Biochemist: Which surface does this 80-residue minibinder cover on its target, a DUF6968 domain-containing protein from Arthrobacter?

The target sequence: MTDAESPYAFDPSCVIASRSLRTADGGGVTVRLCAPRRMPDAPGDWYCAFRIEGPGVEKPDGYALGIDAVQSLLLATVSIGNRLALTAQPLTFLGGSELGFPRTTEHGTELLL

The starting binder: MARKLVHKRDDLEIYYDPEEKRVYATWKDKDGRQREVSFPESLIQLDKNGRLTRRSKYAVASELFEYTEDMAKIQNALLR

This is the structural model for those sequences.
Amino acid sequence: MTDAESPYAFDPSCVIASRSLRTADGGGVTVRLCAPRRMPDAPGDWYCAFRIEGPGVEKPDGYALGIDAVQSLLLATVSIGNRLALTAQPLTFLGGSELGFPRTTEHGTELLL
Amino acid sequence: MARKLVHKRDDLEIYYDPEEKRVYATWKDKDGRQREVSFPESLIQLDKNGRLTRRSKYAVASELFEYTEDMAKIQNALLR
Repeated sequence: MTDAESPYAFDPSCVIASRSLRTADGGGVTVRLCAPRRMPDAPGDWYCAFRIEGPGVEKPDGYALGIDAVQSLLLATVSIGNRLALTAQPLTFLGGSELGFPRTTEHGTELLL
Repeated sequence: MARKLVHKRDDLEIYYDPEEKRVYATWKDKDGRQREVSFPESLIQLDKNGRLTRRSKYAVASELFEYTEDMAKIQNALLR
């Protein structure tokens, strides 16, 4: 059976956290993170979906997979941080450059709150 | 320079370089061209046979999802 859509889709009714960021020209970028859920095709494992929306965001939906709910959640936050770091414009949160998501750097996973 | 193969399935190969403390993943994109990315060793844990643990496969998948045009292919090559 072929599924044309991901079984790990973002569901706005499942959002547990959100954050609003600003682009340099005053536009808004919204991050929404869903509660971890069981993977339908691997019932012992988990996924955590998220959505990033705003100017210049081509593929807003994403997800992370995990061996349990905690891993899927933490990996989703890292994926968010990594994607935000790759946006075409610098982003700010509350006027500062620290966006408050963990991300992968050359030195490992870093979190600057 | 002795990179250790820690995962291979389909066209996805993952190597660990203990001198550089980095992990390298290679796969072929839709045009048949080989892609390569690397990330720090802190993302992986190896079992007693020198292979990626299942926990590590999820961390690697999350990293590779940033670079692939086909997340399902990468997911299947790592987790199936």

Structural biologist: The binder's first helix lies against the target's strand and loop from Tyr63 to Ile67, reaching Asp45, Gln71, Asn82 and Thr104. Its second helix meets target Tyr8, Tyr63 and Leu65, while its fourth strand touches the target's Thr104 to Gly108 loop. All structures and binding effects here are computed, and none has been tested experimentally.

Biochemist: Binder Ala59, in the first helix, grazes target Gln71 and Leu75. Is Ala59→Lys expected to keep, gain or lose binding?

Structural biologist: Likely to lose a great deal. The variant has no reliable placement on the target, perhaps because a long, charged side chain cannot fit beside Leu75.

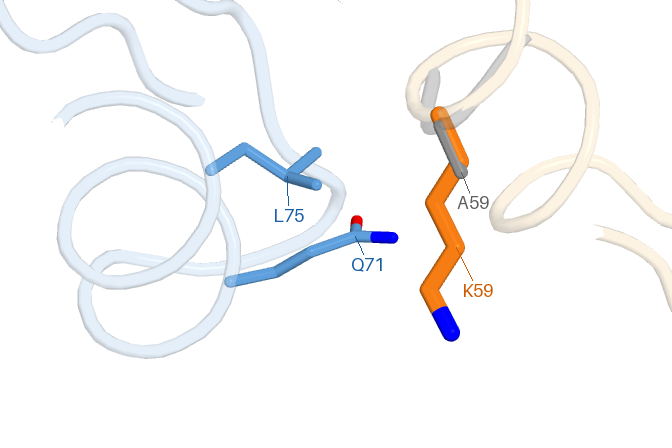
Ala59→Lys laid onto the earlier design's pose, with the old side chain gray, the new one orange, and target Gln71 and Leu75 blue. Each close-up shows one of several predicted models, with close polar atoms joined by dashes; a bond that most other predictions lack is treated as absent in the text.

Biochemist: Further along that helix, Phe65 rests on target Tyr63. Is Phe65→Gln enhancing, neutral or detrimental for affinity?

Structural biologist: Predicted to be neutral. Glutamine hydrogen-bonds to the target's Arg83 and Tyr63 backbone, while binder Met71 leaves Tyr63. Polar gains may offset lost packing.

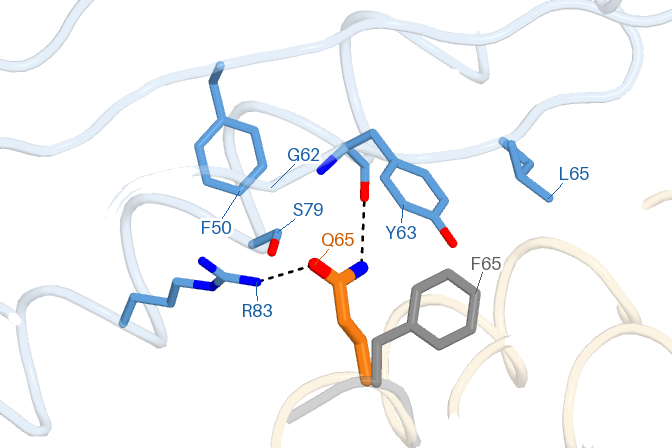
Phe65→Gln with target Tyr63, Leu65 and Arg83.

Biochemist: Pro40, in the binder's fourth strand, touches target Thr104 and Gly108. Does Pro40→Lys favour or disfavour the complex?

Structural biologist: Neither, in the predictions. Lysine lies against target Glu106 and Gly108, and binder Arg22 gains a salt bridge to Glu106. Proline's ring seems dispensable, but the swap is not kept.

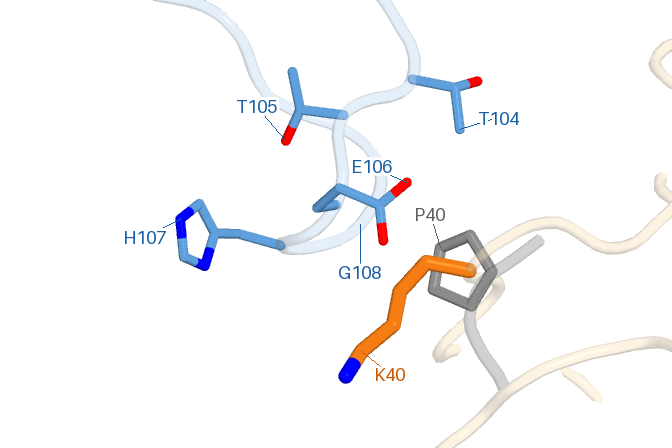
Pro40→Lys beside the target loop from Thr104 to Gly108.

Biochemist: At that same loop contact, should Pro40→Glu keep, gain or lose binding?

Structural biologist: A large loss is predicted, with no convincing bound arrangement. Since lysine is tolerated, repulsion from target Glu106 is a likelier cause than removing proline.

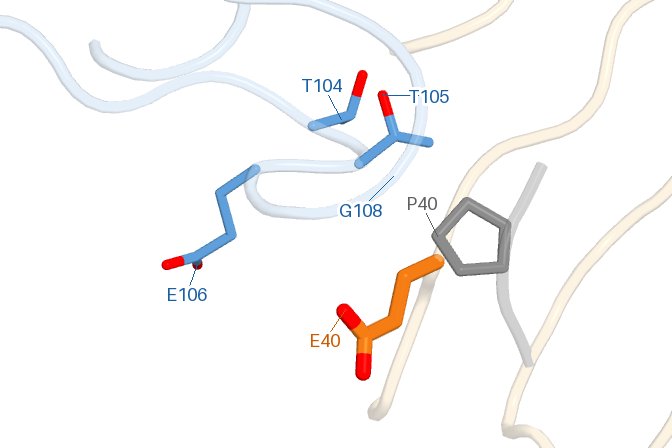
Pro40→Glu with target Thr104, Glu106 and Gly108.

Biochemist: Arg54, in the binder's first helix, forms a salt bridge with target Asp45 and leans on Ile67. How would you classify Arg54→Trp?

Structural biologist: Detrimental to predicted affinity, and the binder's placement becomes uncertain. Tryptophan offers hydrophobic surface but presumably cannot make up for the charge pairing.

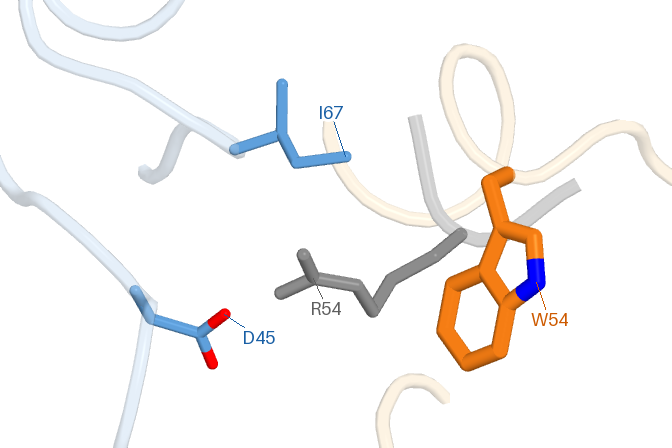
Arg54→Trp with target Asp45 and Ile67.

Biochemist: A turn along, binder Tyr58 covers target Asp45, Leu65, Gly66 and Ile67, and hydrogen-bonds to Asp45. Is complex formation favoured by Tyr58→Ala?

Structural biologist: Disfavoured, as modelled. Alanine reaches only Leu65 and Gly66, and new strand contacts from binder Ser62 do not compensate. Glycine leaves the target's backbone exposed, and a broad ring probably covers it better.

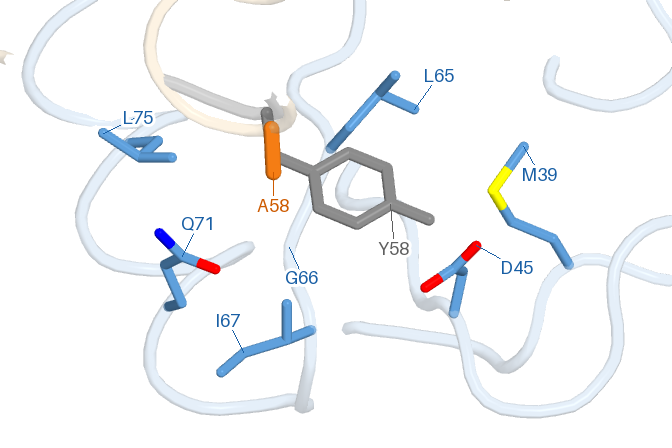
Tyr58→Ala with target Asp45, Leu65, Gly66 and Ile67.

Biochemist: In the starting binder, that first-helix Ser62 only brushes target Ala64 and Leu75. Would Ser62→Gln keep, gain or lose binding?

Structural biologist: It is expected to keep it. Glutamine contacts target Ala64, Leu75 and Ser79, hydrogen-bonding to Ser79 and the Tyr63 backbone. The cost of ordering a flexible side chain may cancel those gains.

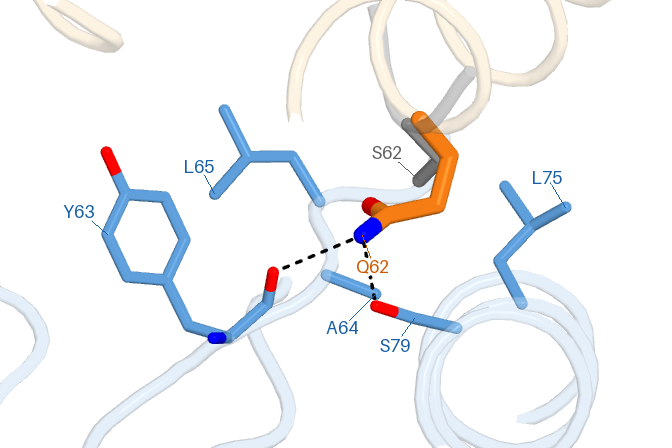
Ser62→Gln with target Tyr63, Ala64, Leu75 and Ser79.

Biochemist: And Ser62→Ile, beside the same target residues: enhancing, neutral or detrimental?

Structural biologist: Strongly detrimental in the predictions, which give no dependable pose. Isoleucine branches near the backbone and has no polar tip, so it may crowd a site that accepts serine or glutamine.

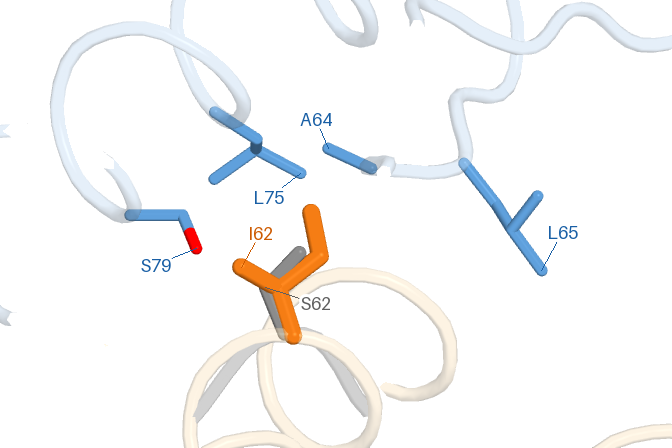
Ser62→Ile laid onto the earlier design's pose, with target Ala64, Leu65, Leu75 and Ser79.

Biochemist: Arg22, in the binder's third strand, just reaches target Glu106. Is the complex favoured or disfavoured by Arg22→Lys?

Structural biologist: Neither; predicted binding is about the same. Lysine makes no persistent target contact, which suggests this position contributes little in the starting design.

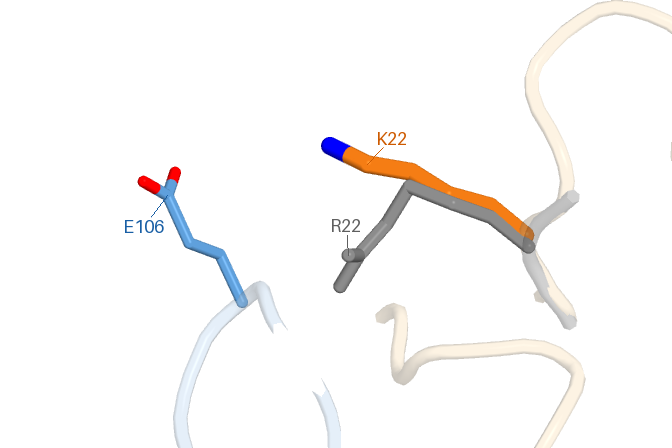
Arg22→Lys with target Glu106.

Biochemist: Gln75, in the binder's second helix, hydrogen-bonds to target Tyr8 and sits against Tyr8 and Leu65. Does Gln75→Trp keep, gain or lose binding?

Structural biologist: It is expected to lose binding. The ring touches target Met39, Ala42 and Leu65 but leaves Tyr8, and first-helix contacts rearrange. Extra bulk seems a poor substitute for a polar group beside Tyr8.

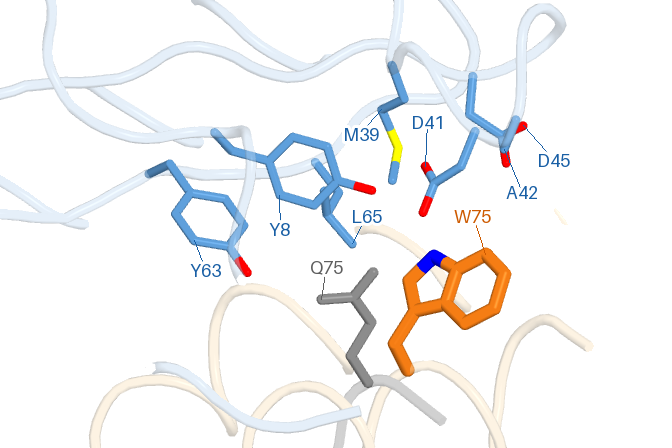
Gln75→Trp with target Tyr8, Met39, Ala42 and Leu65.

Biochemist: How would you classify Gln75→Lys at that same contact?

Structural biologist: Neutral for computed affinity. Lysine stays against target Tyr8 and Leu65 and forms a salt bridge with Asp41, plausibly replacing the lost hydrogen bond. The starting binder remains the best design so far.

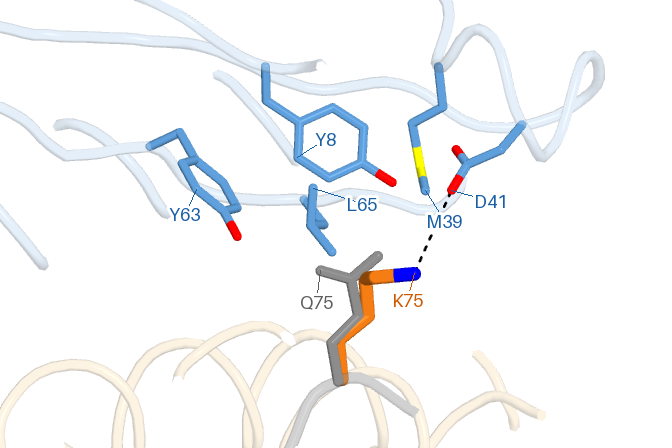
Gln75→Lys with target Tyr8, Asp41 and Leu65.

Biochemist: Back at binder Ser62, with its light touch on target Ala64 and Leu75, does Ser62→Asn favour or disfavour the complex?

Structural biologist: It is predicted to favour it, making this the best design so far. Asparagine nestles against Leu75 and hydrogen-bonds to its backbone. It probably offers the polarity isoleucine lacks, with more reach than serine and less flexibility than glutamine.

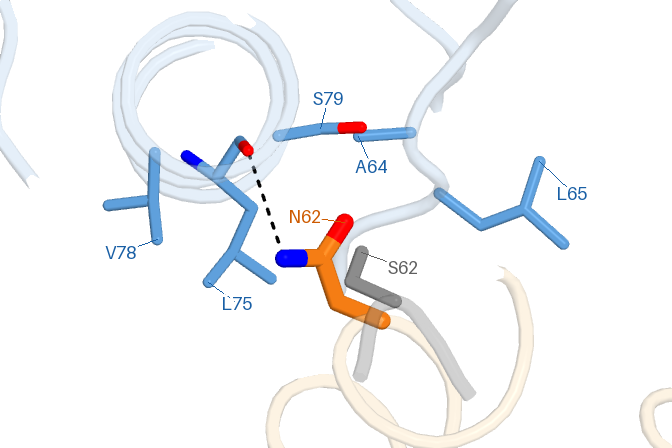
Ser62→Asn with target Ala64, Leu65 and Leu75.

Biochemist: With Asn62 carried forward, binder Gln75 still touches target Leu65 and hydrogen-bonds to Tyr8. Should Gln75→Met keep, gain or lose binding?

Structural biologist: A loss is expected. Methionine preserves the packing against Tyr8 and Leu65 but not the hydrogen bond. Together with tryptophan and lysine, it suggests this position needs a polar interaction too.

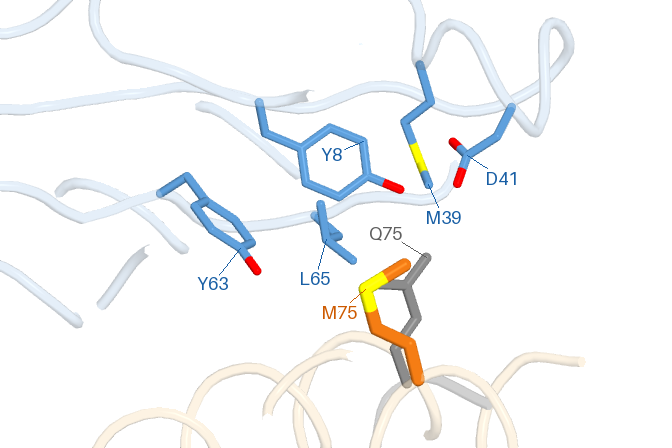
Gln75→Met with target Tyr8, Asp41 and Leu65.

Biochemist: Binder Tyr58 spans target Leu65 to Ile67 and hydrogen-bonds to Asp45. Is Tyr58→Phe enhancing, neutral or detrimental?

Structural biologist: Enhancing, by prediction, so Phe58 joins Asn62 in the best design so far. The ring retains its packing without the hydrogen bond. Perhaps stripping water from the hydroxyl costs more than that bond repays.

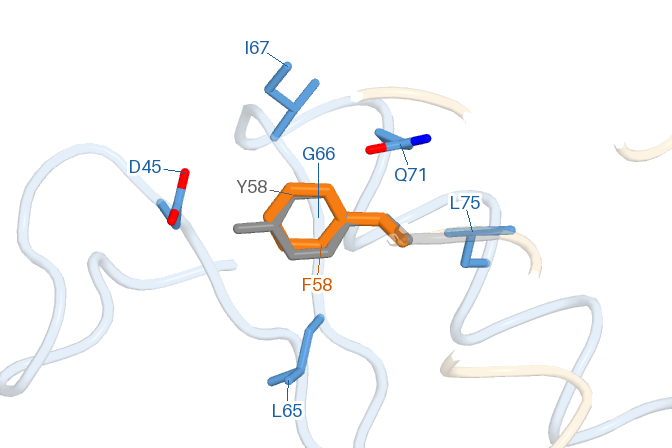
Tyr58→Phe with target Asp45, Leu65, Gly66 and Ile67.

Biochemist: Binder Phe58 now lies over target Asp45 and Leu65 to Ile67. Is complex formation favoured or disfavoured by Phe58→Ile?

Structural biologist: Heavily disfavoured in the modelling. Isoleucine still touches Leu65 to Ile67 but misses Asp45, and the binder shifts: its Pro40, Arg54 and Arg55 lose contact with target Gly108, Ile67 and Gln71, respectively. Hydrophobicity alone seems insufficient without the flat ring.

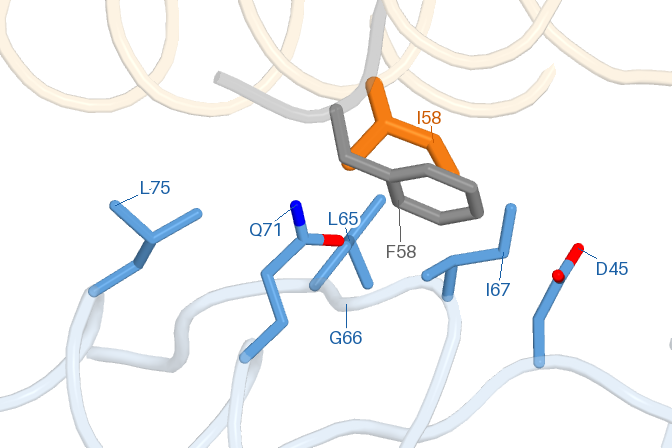
Phe58→Ile with target Asp45, Leu65, Gly66, Ile67 and Gln71.

Biochemist: In the best design so far, first-helix Glu63 touches and hydrogen-bonds to target Thr104. Would Glu63→Arg keep, gain or lose binding?

Structural biologist: It is expected to gain binding, and Arg63 is carried forward. Arginine maintains the Thr104 contacts, while binder Glu66 leaves target Ser79 and Arg83 to hydrogen-bond with Asn82. The benefit may come from that rearrangement, though the contacts do not settle it.

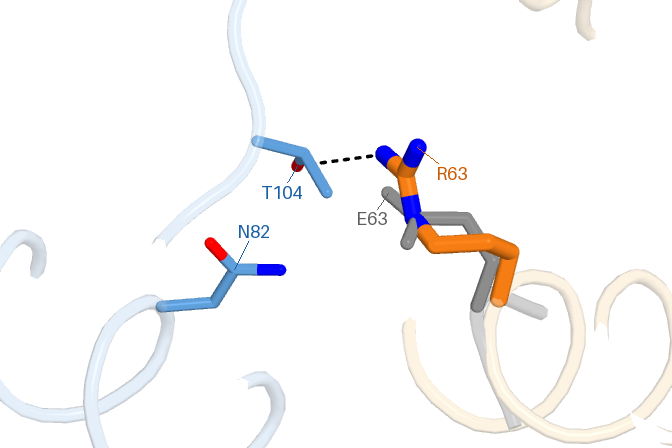
Glu63→Arg with target Asn82 and Thr104.

Biochemist: That first-helix Glu66 also rests against target Asn82. How would you classify Glu66→Leu?

Structural biologist: Severely detrimental to predicted affinity, leaving no trustworthy pose. Leucine removes both the charge and the hydrogen-bonding group, which probably matter on this polar patch.

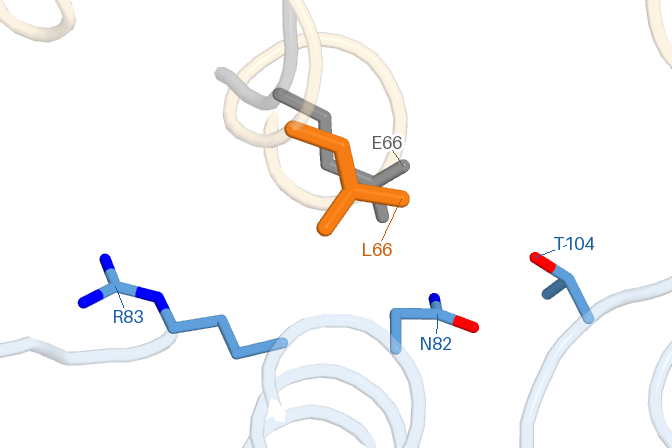
Glu66→Leu with target Asn82, Arg83 and Thr104.

Biochemist: With Arg63 present, binder Phe58 still covers target Asp45 and Leu65 to Ile67. Does Phe58→Tyr favour or disfavour the complex?

Structural biologist: It is predicted to disfavour it greatly. The Asp45 hydrogen bond returns and the packing partners are unchanged. That again fits a cost for burying the hydroxyl, although the contacts do not explain so large a loss.

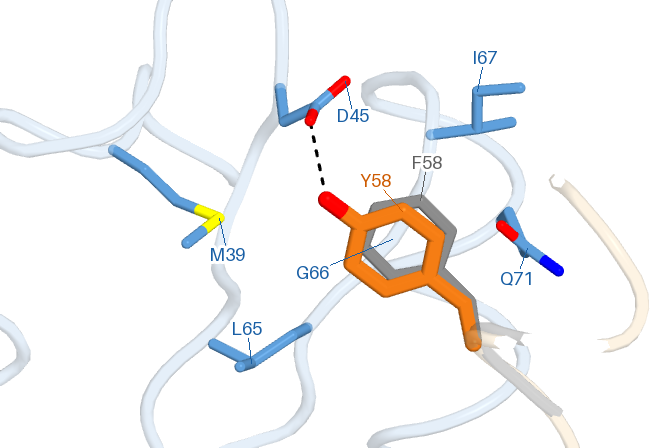
Phe58→Tyr with target Asp45, Leu65, Gly66 and Ile67.

Biochemist: Which design is best overall?

Structural biologist: Ser62→Asn + Tyr58→Phe + Glu63→Arg, predicted to be far better than the start, with a confidently modelled interface. In this complex, binder Asn62 touches target Ala64 and Leu75, and its hydrogen bond goes to the backbone of Leu65 instead of Leu75.

The final sequence: MARKLVHKRDDLEIYYDPEEKRVYATWKDKDGRQREVSFPESLIQLDKNGRLTRRSKFAVANRLFEYTEDMAKIQNALLR

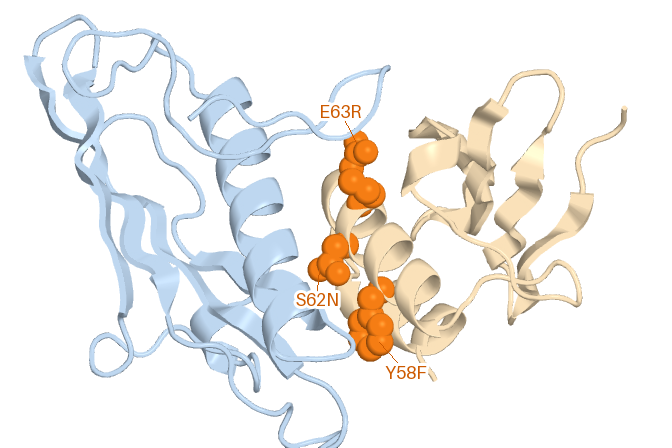
The whole final complex, with the target pale blue, the binder pale orange and side chains that differ from the start as orange spheres.

Biochemist: So what does this target want from a binder?

Structural biologist: The predictions favour an interface carried by the binder's first helix. Position 58 prefers a flat ring without a hydroxyl over target Leu65 to Ile67, and position 62 a short amide that can reach target backbone. Around them, binder Arg54 pairs with target Asp45, Arg63 meets target Thr104, and Glu66 hydrogen-bonds to target Asn82. In the second helix, position 75 does best with a polar-tipped chain, glutamine or lysine, near target Tyr8.

In the binder, the predictions argue against lysine at 59, isoleucine at 62, alanine, isoleucine or tyrosine at 58, glutamate at 40 near target Glu106, and hydrophobic replacements for the polar residues at 54, 66 and 75.